# Editing a nanobody against a cysteine-rich secretory protein

A histidine sits in a target loop, just past a tyrosine and a phenylalanine, where both CDR1 and CDR3 of the starting nanobody reach it. The target is a cysteine-rich secretory protein family protein from Microbacterium sp. SA39, and this sequence may be one domain of it.

Target: MLAEVARAHSQDMADKAYFSHTSLDGRSPWDRLEAAGYSDGSGENIAAGQSTAQSVMSSWMNSAGHKANILNCDSTTMGVGIGHGGPHGIYWTQMFGRS

Starting nanobody: QVQLVESGGGVVQAGGSLRLSCAASGSGVIIDEMAWYRQAPGNVRRLVAAIDVASGIINYEDSVRGRFTISRDNAENTVSLQMNSLKPEDTAIYYCNVIFFSLSRRKLLHSWGQGTQVTVSS

Predicted starting complex, target first:
Amino acid sequence: MLAEVARAHSQDMADKAYFSHTSLDGRSPWDRLEAAGYSDGSGENIAAGQSTAQSVMSSWMNSAGHKANILNCDSTTMGVGIGHGGPHGIYWTQMFGRS
Amino acid sequence: QVQLVESGGGVVQAGGSLRLSCAASGSGVIIDEMAWYRQAPGNVRRLVAAIDVASGIINYEDSVRGRFTISRDNAENTVSLQMNSLKPEDTAIYYCNVIFFSLSRRKLLHSWGQGTQVTVSS
Repeated sequence: MLAEVARAHSQDMADKAYFSHTSLDGRSPWDRLEAAGYSDGSGENIAAGQSTAQSVMSSWMNSAGHKANILNCDSTTMGVGIGHGGPHGIYWTQMFGRS
Repeated sequence: QVQLVESGGGVVQAGGSLRLSCAASGSGVIIDEMAWYRQAPGNVRRLVAAIDVASGIINYEDSVRGRFTISRDNAENTVSLQMNSLKPEDTAIYYCNVIFFSLSRRKLLHSWGQGTQVTVSS
């Protein structure tokens, strides 16, 4: 569930050449999760350009906001999705939930 | 909680310039993204420009690219939108938006400003 939504967002960012938590039509990460039937989202991290999961994780752990999402003890589930293309070549979305 | 104070809207002739500013304040939050959206009458709110705080990556709606510049002051958590070569179709209510992690809520949240009117006369 989370991984599918994350993959869709990553590919949307690649296809439409943008980099934001909010889709170009104004939908939030929670709106995207709700549309997929998931109501308990707790966080989202995004990245663009990194070619490996190690590089992405290192970048996220060096950022206070991204790190807070990862270390959030209330989050019990996580999914990651990749999209290819766009100006940065590769896009990553990591989504967290409480259930 | 994040409180947003917007300023800089107004009425200007086509070809003119305006600078919007939005100061974000709040305790126990980590700012992740700052953005400007706009809503013209009868339309949905749409992205104008956004900055990802960690990477510094900036996005612009195609119609404003080259005319608008978004910038951020890290020390004061202020985001600005310099709008040059304004056109009547830029007329809208402009909203500041911030995405942040709340330490107390332990969740990623967003906050919207009250909106500031920009009117471009021909």

The histidine is target H21. Numbering is sequential along each chain, not an antibody scheme. Structures and outcomes alike come from computation rather than experiment. Each design edits the best one so far, called the reference, and headings name binder residues.

## Design 1: D32P+S55Y

With D32P+S55Y, the binder is predicted to hold the target more loosely than the reference. D32 in CDR1 hydrogen-bonds to target H21, while S55 in CDR2 only grazes target F19. The variant cannot be placed reliably, so the lost polar group and the added bulk are both suspects. Neither edit is kept.

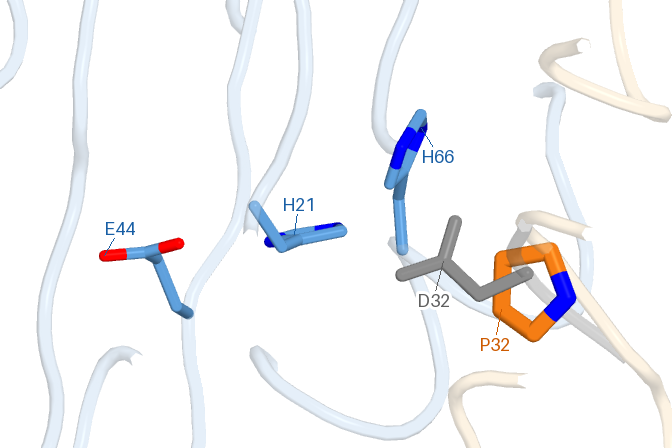
D32P, laid onto the reference pose near target H21, E44 and H66, with the old side chain gray, the new one orange and target residues blue. Here and below, any dashes link polar atoms that lie close in one sampled model; a bond that most other predictions lack is treated as absent in the text.

## Design 2: D52P

After D52P, the binder shows a computed loss in affinity. D52 in CDR2 rests against target F19, and the variant has no dependable pose. Proline may restrict the backbone unfavorably here. The reference stands.

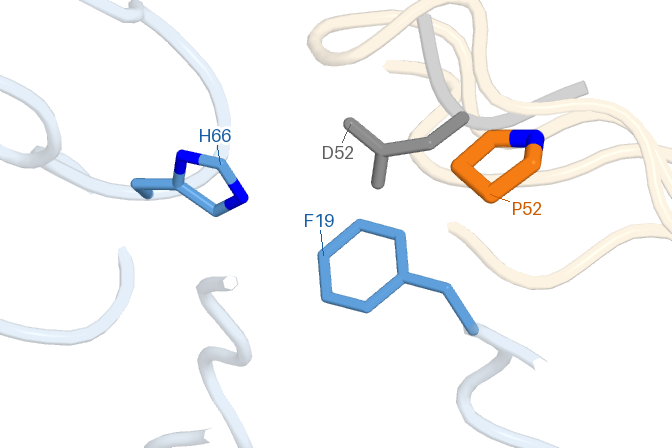
D52P near target F19 and H66.

## Design 3: R106Q

The R106Q variant is expected to bind far less tightly than the reference. R106 in CDR3 forms a salt bridge with target D74, and its backbone hydrogen-bonds to target N72 and R98. Neutral glutamine cannot supply the charge, which may be why no clear pose emerges. R106 stays.

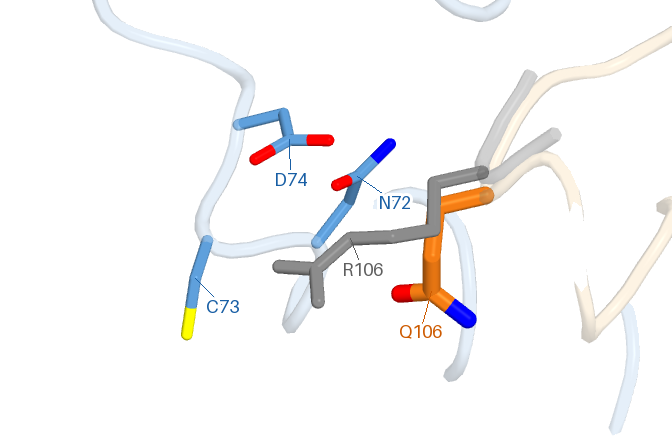
R106Q near target N72, C73 and D74.

## Design 4: D52S+N59H

The binder bearing D52S+N59H is predicted to stick about as well as the reference. In CDR2, S52 meets target F19 as aspartate does. H59 still touches target Y18, but trades asparagine's packing and backbone bond at target F19 for a hydrogen bond to the target A17 backbone. The acid at 52 seems dispensable in this pairing, which is not carried forward.

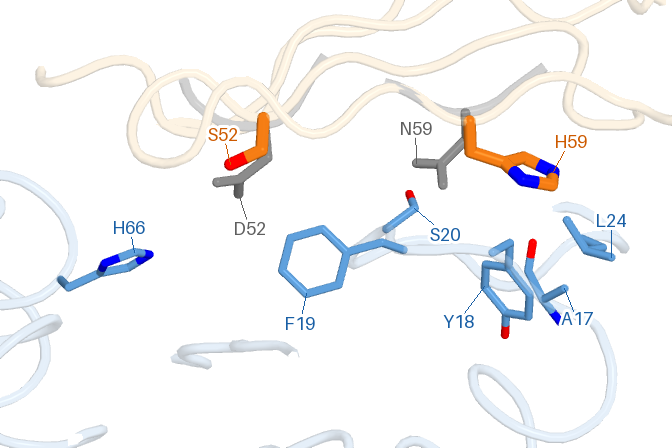
N59H and D52S near target A17, Y18, F19, S20, L24 and H66.

## Design 5: I57V

Modeling suggests that I57V greatly loosens binding. I57 in CDR2 lies against the ring of target F19. Valine is just one carbon smaller, yet the pose becomes uncertain, so isoleucine's reach may matter. I57 stays.

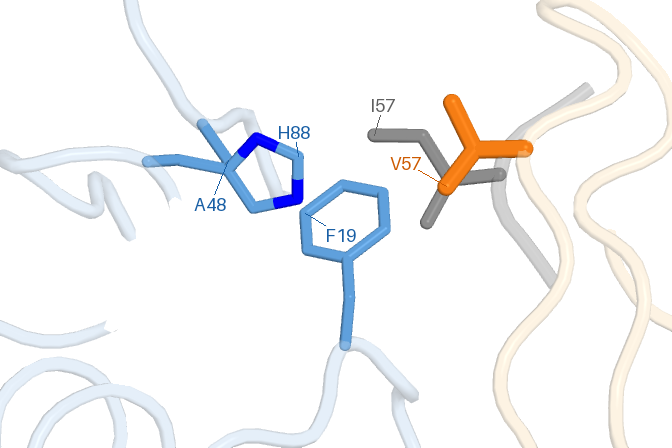
I57V near target F19, A48 and H88.

## Design 6: I30V+N59F

With I30V+N59F in place, the reference is roughly matched in predicted binding. V30 in CDR1 keeps isoleucine's contact with target A64 and G65. F59 gives up target F19 and lies against target Y18 and L24, perhaps replacing a hydrogen bond with nonpolar contact. The reference is unchanged.

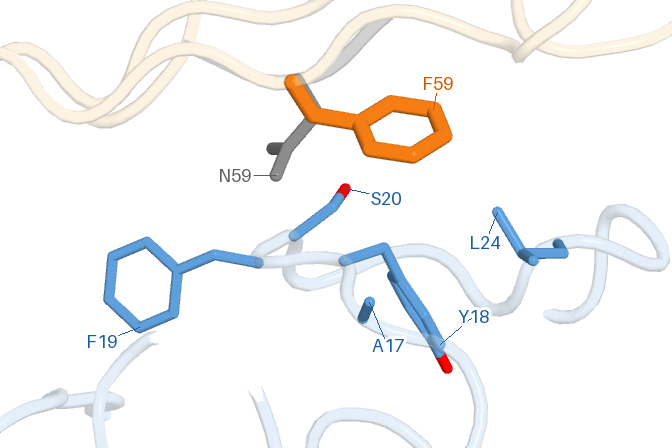
N59F near target A17, Y18, F19, S20 and L24.

## Design 7: R105I

With R105I, the binder is predicted to hold the target much like the reference. R105 in CDR3 bonds to target R98 through its backbone, whereas I105 only brushes target D74 and R98. The side chain appears to contribute little, and the edit is set aside.

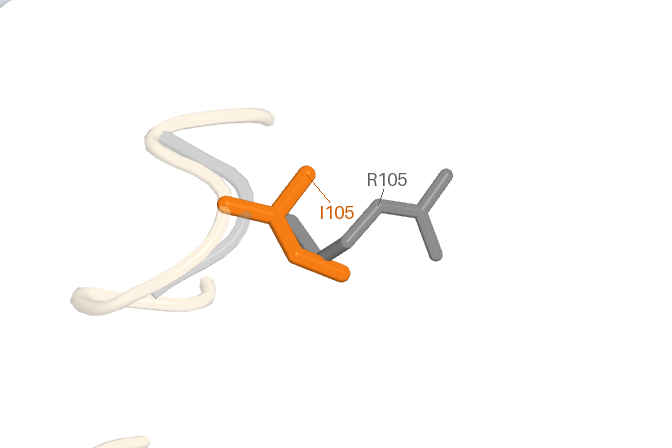
R105I, with no target residue close enough to draw.

## Design 8: E33D+D52S

After E33D+D52S, computed affinity falls steeply. E33 in CDR1 hydrogen-bonds to target S20 and the target H21 backbone, and D52 touches target F19. The variant yields no trustworthy pose. Since D52S is tolerated in design 4, aspartate's shorter reach at 33 is the likelier cause, though it is never tested alone. Both edits are dropped.

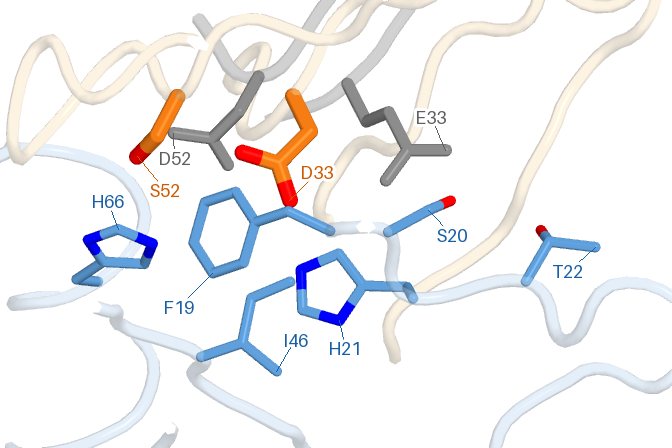
E33D and D52S near target F19, S20, H21, T22, I46 and H66.

## Design 9: K107N

The K107N variant is expected to bind about as tightly as the reference. Lysine and asparagine both lean on target S42 from CDR3, so this contact does not seem to need a charge. K107 stays for now.

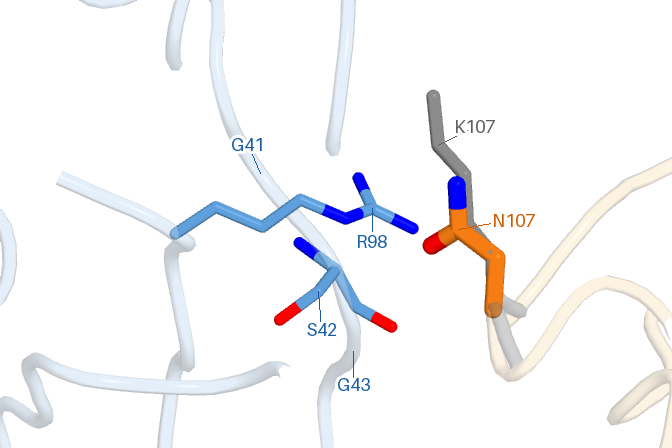
K107N near target G41, S42, G43 and R98.

## Design 10: I99Y

The binder bearing I99Y is predicted to stick far better than the reference. I99 in CDR3 touches only target H21. Tyrosine keeps that contact, reaches target P29 and hydrogen-bonds to target T22. A flat ring with a polar tip plausibly suits this mix of ring surfaces and a hydroxyl. This design becomes the reference.

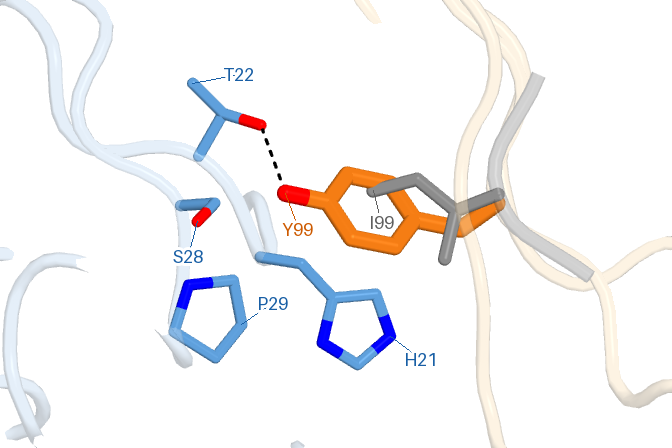
I99Y near target H21, T22, S28 and P29.

## Design 11: D52W

The modeled complex suggests that D52W loosens binding. Tryptophan extends this position's contact from target F19 to target S20, H21 and I46, while binder I57 loses touch with target H88. The large ring may displace CDR2, costing more than it adds. D52 stays.

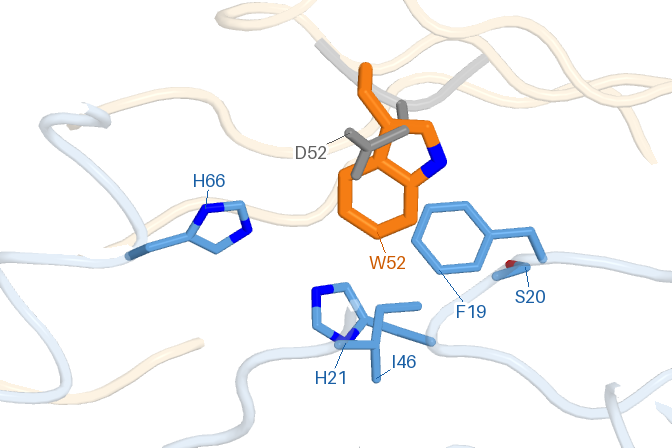
D52W near target F19, S20, H21, I46 and H66.

## Design 12: F101G+K107Y

Against F101G+K107Y, the reference is by far the better predicted binder. F101 in CDR3 covers target helix residues A68 and N69, and K107 touches target S42 near the like-charged target R98. The variant has no settled pose. Removing the ring at 101 is a plausible cause, but the tyrosine at 107 could share the blame. Neither edit is kept.

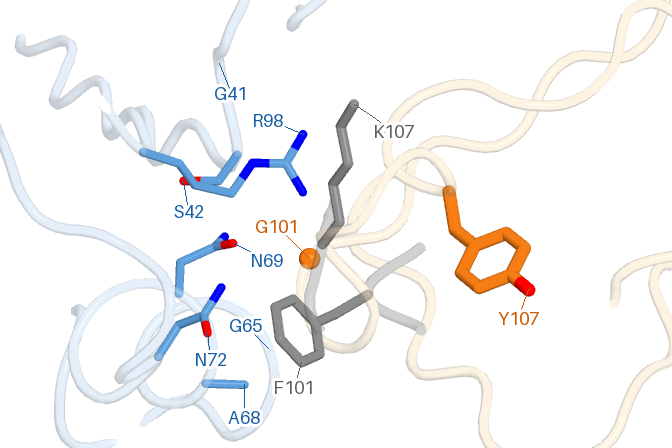
K107Y and F101G, laid onto the reference pose near target G41, S42, G65, A68, N69, N72 and R98.

## Design 13: Y99L

With Y99L, the binder is predicted to hold the target far more loosely. Leucine lacks the ring that meets target H21 and P29 and the hydroxyl that bonds to target T22. No reliable pose remains, although the contacts do not explain why the similar isoleucine supports one. Y99 stays.

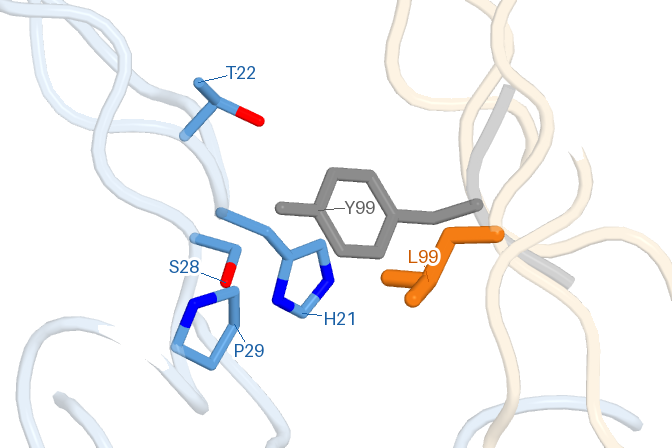
Y99L near target H21, T22, S28 and P29.

## Design 14: L108Q

After L108Q, the binder shows a computed gain in affinity. L108 in CDR3 lies against target W30 and E44 and pairs backbone to backbone with target S42. Glutamine keeps the W30 contact and the pairing, touches target G43, and adds hydrogen bonds to target H21 and the target E44 backbone. Its amide apparently satisfies polar groups that leucine cannot. This design becomes the reference.

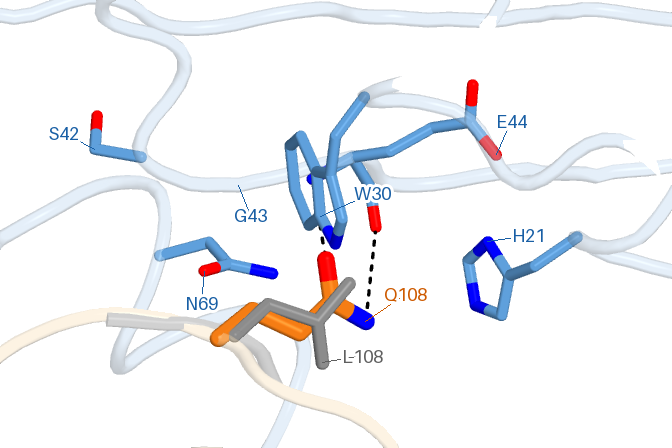
L108Q near target H21, W30, S42, G43, E44 and N69.

## Design 15: K107R+H110D

The K107R+H110D variant is expected to bind more tightly than the reference. R107 stays against target S42 and adds a hydrogen bond to the target G41 backbone, though, like lysine, it sits near the positive target R98. Further along CDR3, H110 only skims target S28 and W30, while D110 hydrogen-bonds to that tryptophan. Either new bond could account for the gain. Both edits enter the reference.

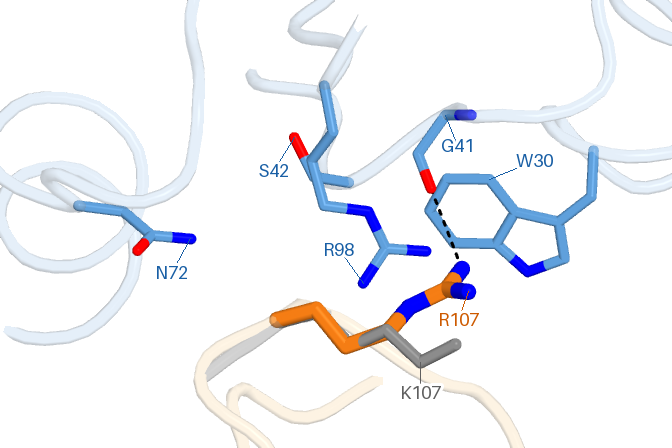
K107R near target W30, G41, S42, N72 and R98.

## Design 16: F101P

The binder bearing F101P is predicted to stick far worse than the reference. F101 spans target A68, N69 and N72, and with proline the pose is unresolved. Proline offers less surface and may also bend CDR3. As in design 12, losing the aromatic ring accompanies a large loss. F101 stays.

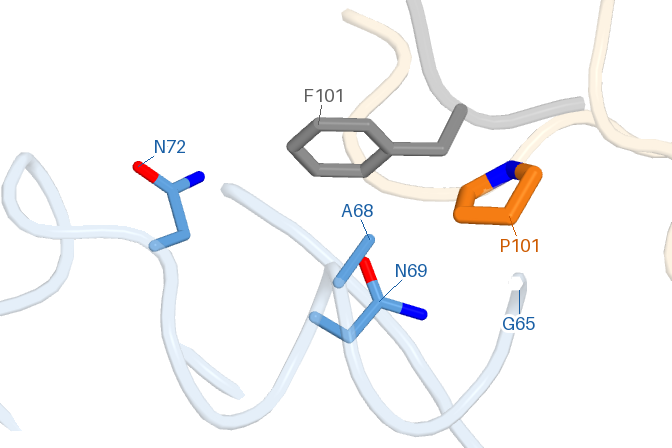
F101P near target G65, A68, N69 and N72.

## Design 17: Y99R

The modeled complex suggests that Y99R greatly loosens binding. Arginine still touches target H21 and P29 but loses the hydrogen bond to target T22. Binder framework residues Y37 and R46 gain bonds to target T22 and the target L24 backbone, while binder E33, L47 and I57 lose packing against target S20, L24 and H88, respectively. The flexible, charged side chain seems to shift the whole fit. Y99 stays.

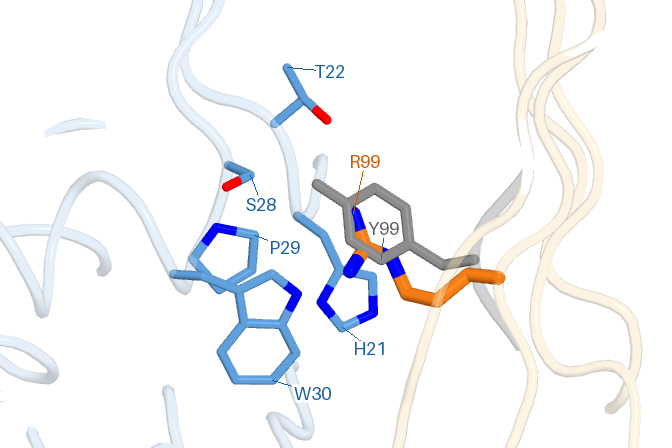
Y99R near target H21, T22, S28, P29 and W30.

## What the predictions favor

The best design is design 15, which carries I99Y+K107R+L108Q+H110D, all in CDR3. It is predicted to bind far better than the starting nanobody, with a confidently modeled interface.

Final nanobody: QVQLVESGGGVVQAGGSLRLSCAASGSGVIIDEMAWYRQAPGNVRRLVAAIDVASGIINYEDSVRGRFTISRDNAENTVSLQMNSLKPEDTAIYYCNVYFFSLSRRRQLDSWGQGTQVTVSS

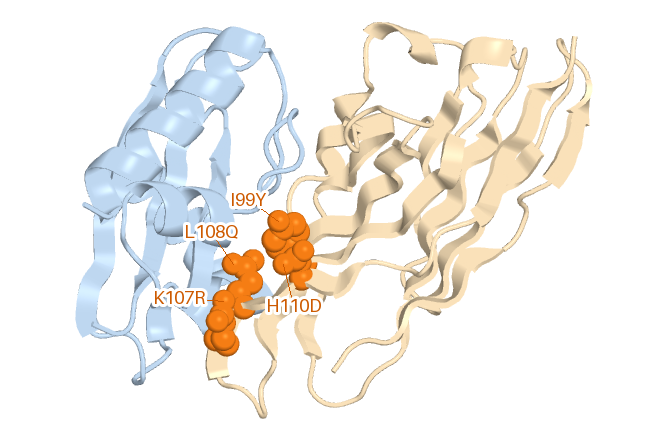
The whole final complex, with the target pale blue, the binder pale orange and side chains that differ from the start shown as orange spheres.

The predictions favor surrounding target H21 with side chains that both pack and hydrogen-bond. Tyrosine at binder position 99, which also reaches target T22 and P29, does much better than isoleucine, leucine or arginine. Glutamine suits 108 better than leucine, and a full-length glutamate at 33 is probably needed.

Around that center, the models favor an aromatic ring at binder 101 against target A68 and N69, a positive charge at 106 for target D74, and isoleucine at 57 against target F19. Binder R107 and D110, supported only as a pair, add hydrogen bonds to target G41 and W30.

Binder 105 tolerates substitution, as do 30 and 59 in the pairs tried, while 52 appears to want a small side chain other than proline. The changes to avoid are proline at 52 or 101, tryptophan at 52, shortening 57 or probably 33, removing the charge at 106, and replacing the tyrosine at 99.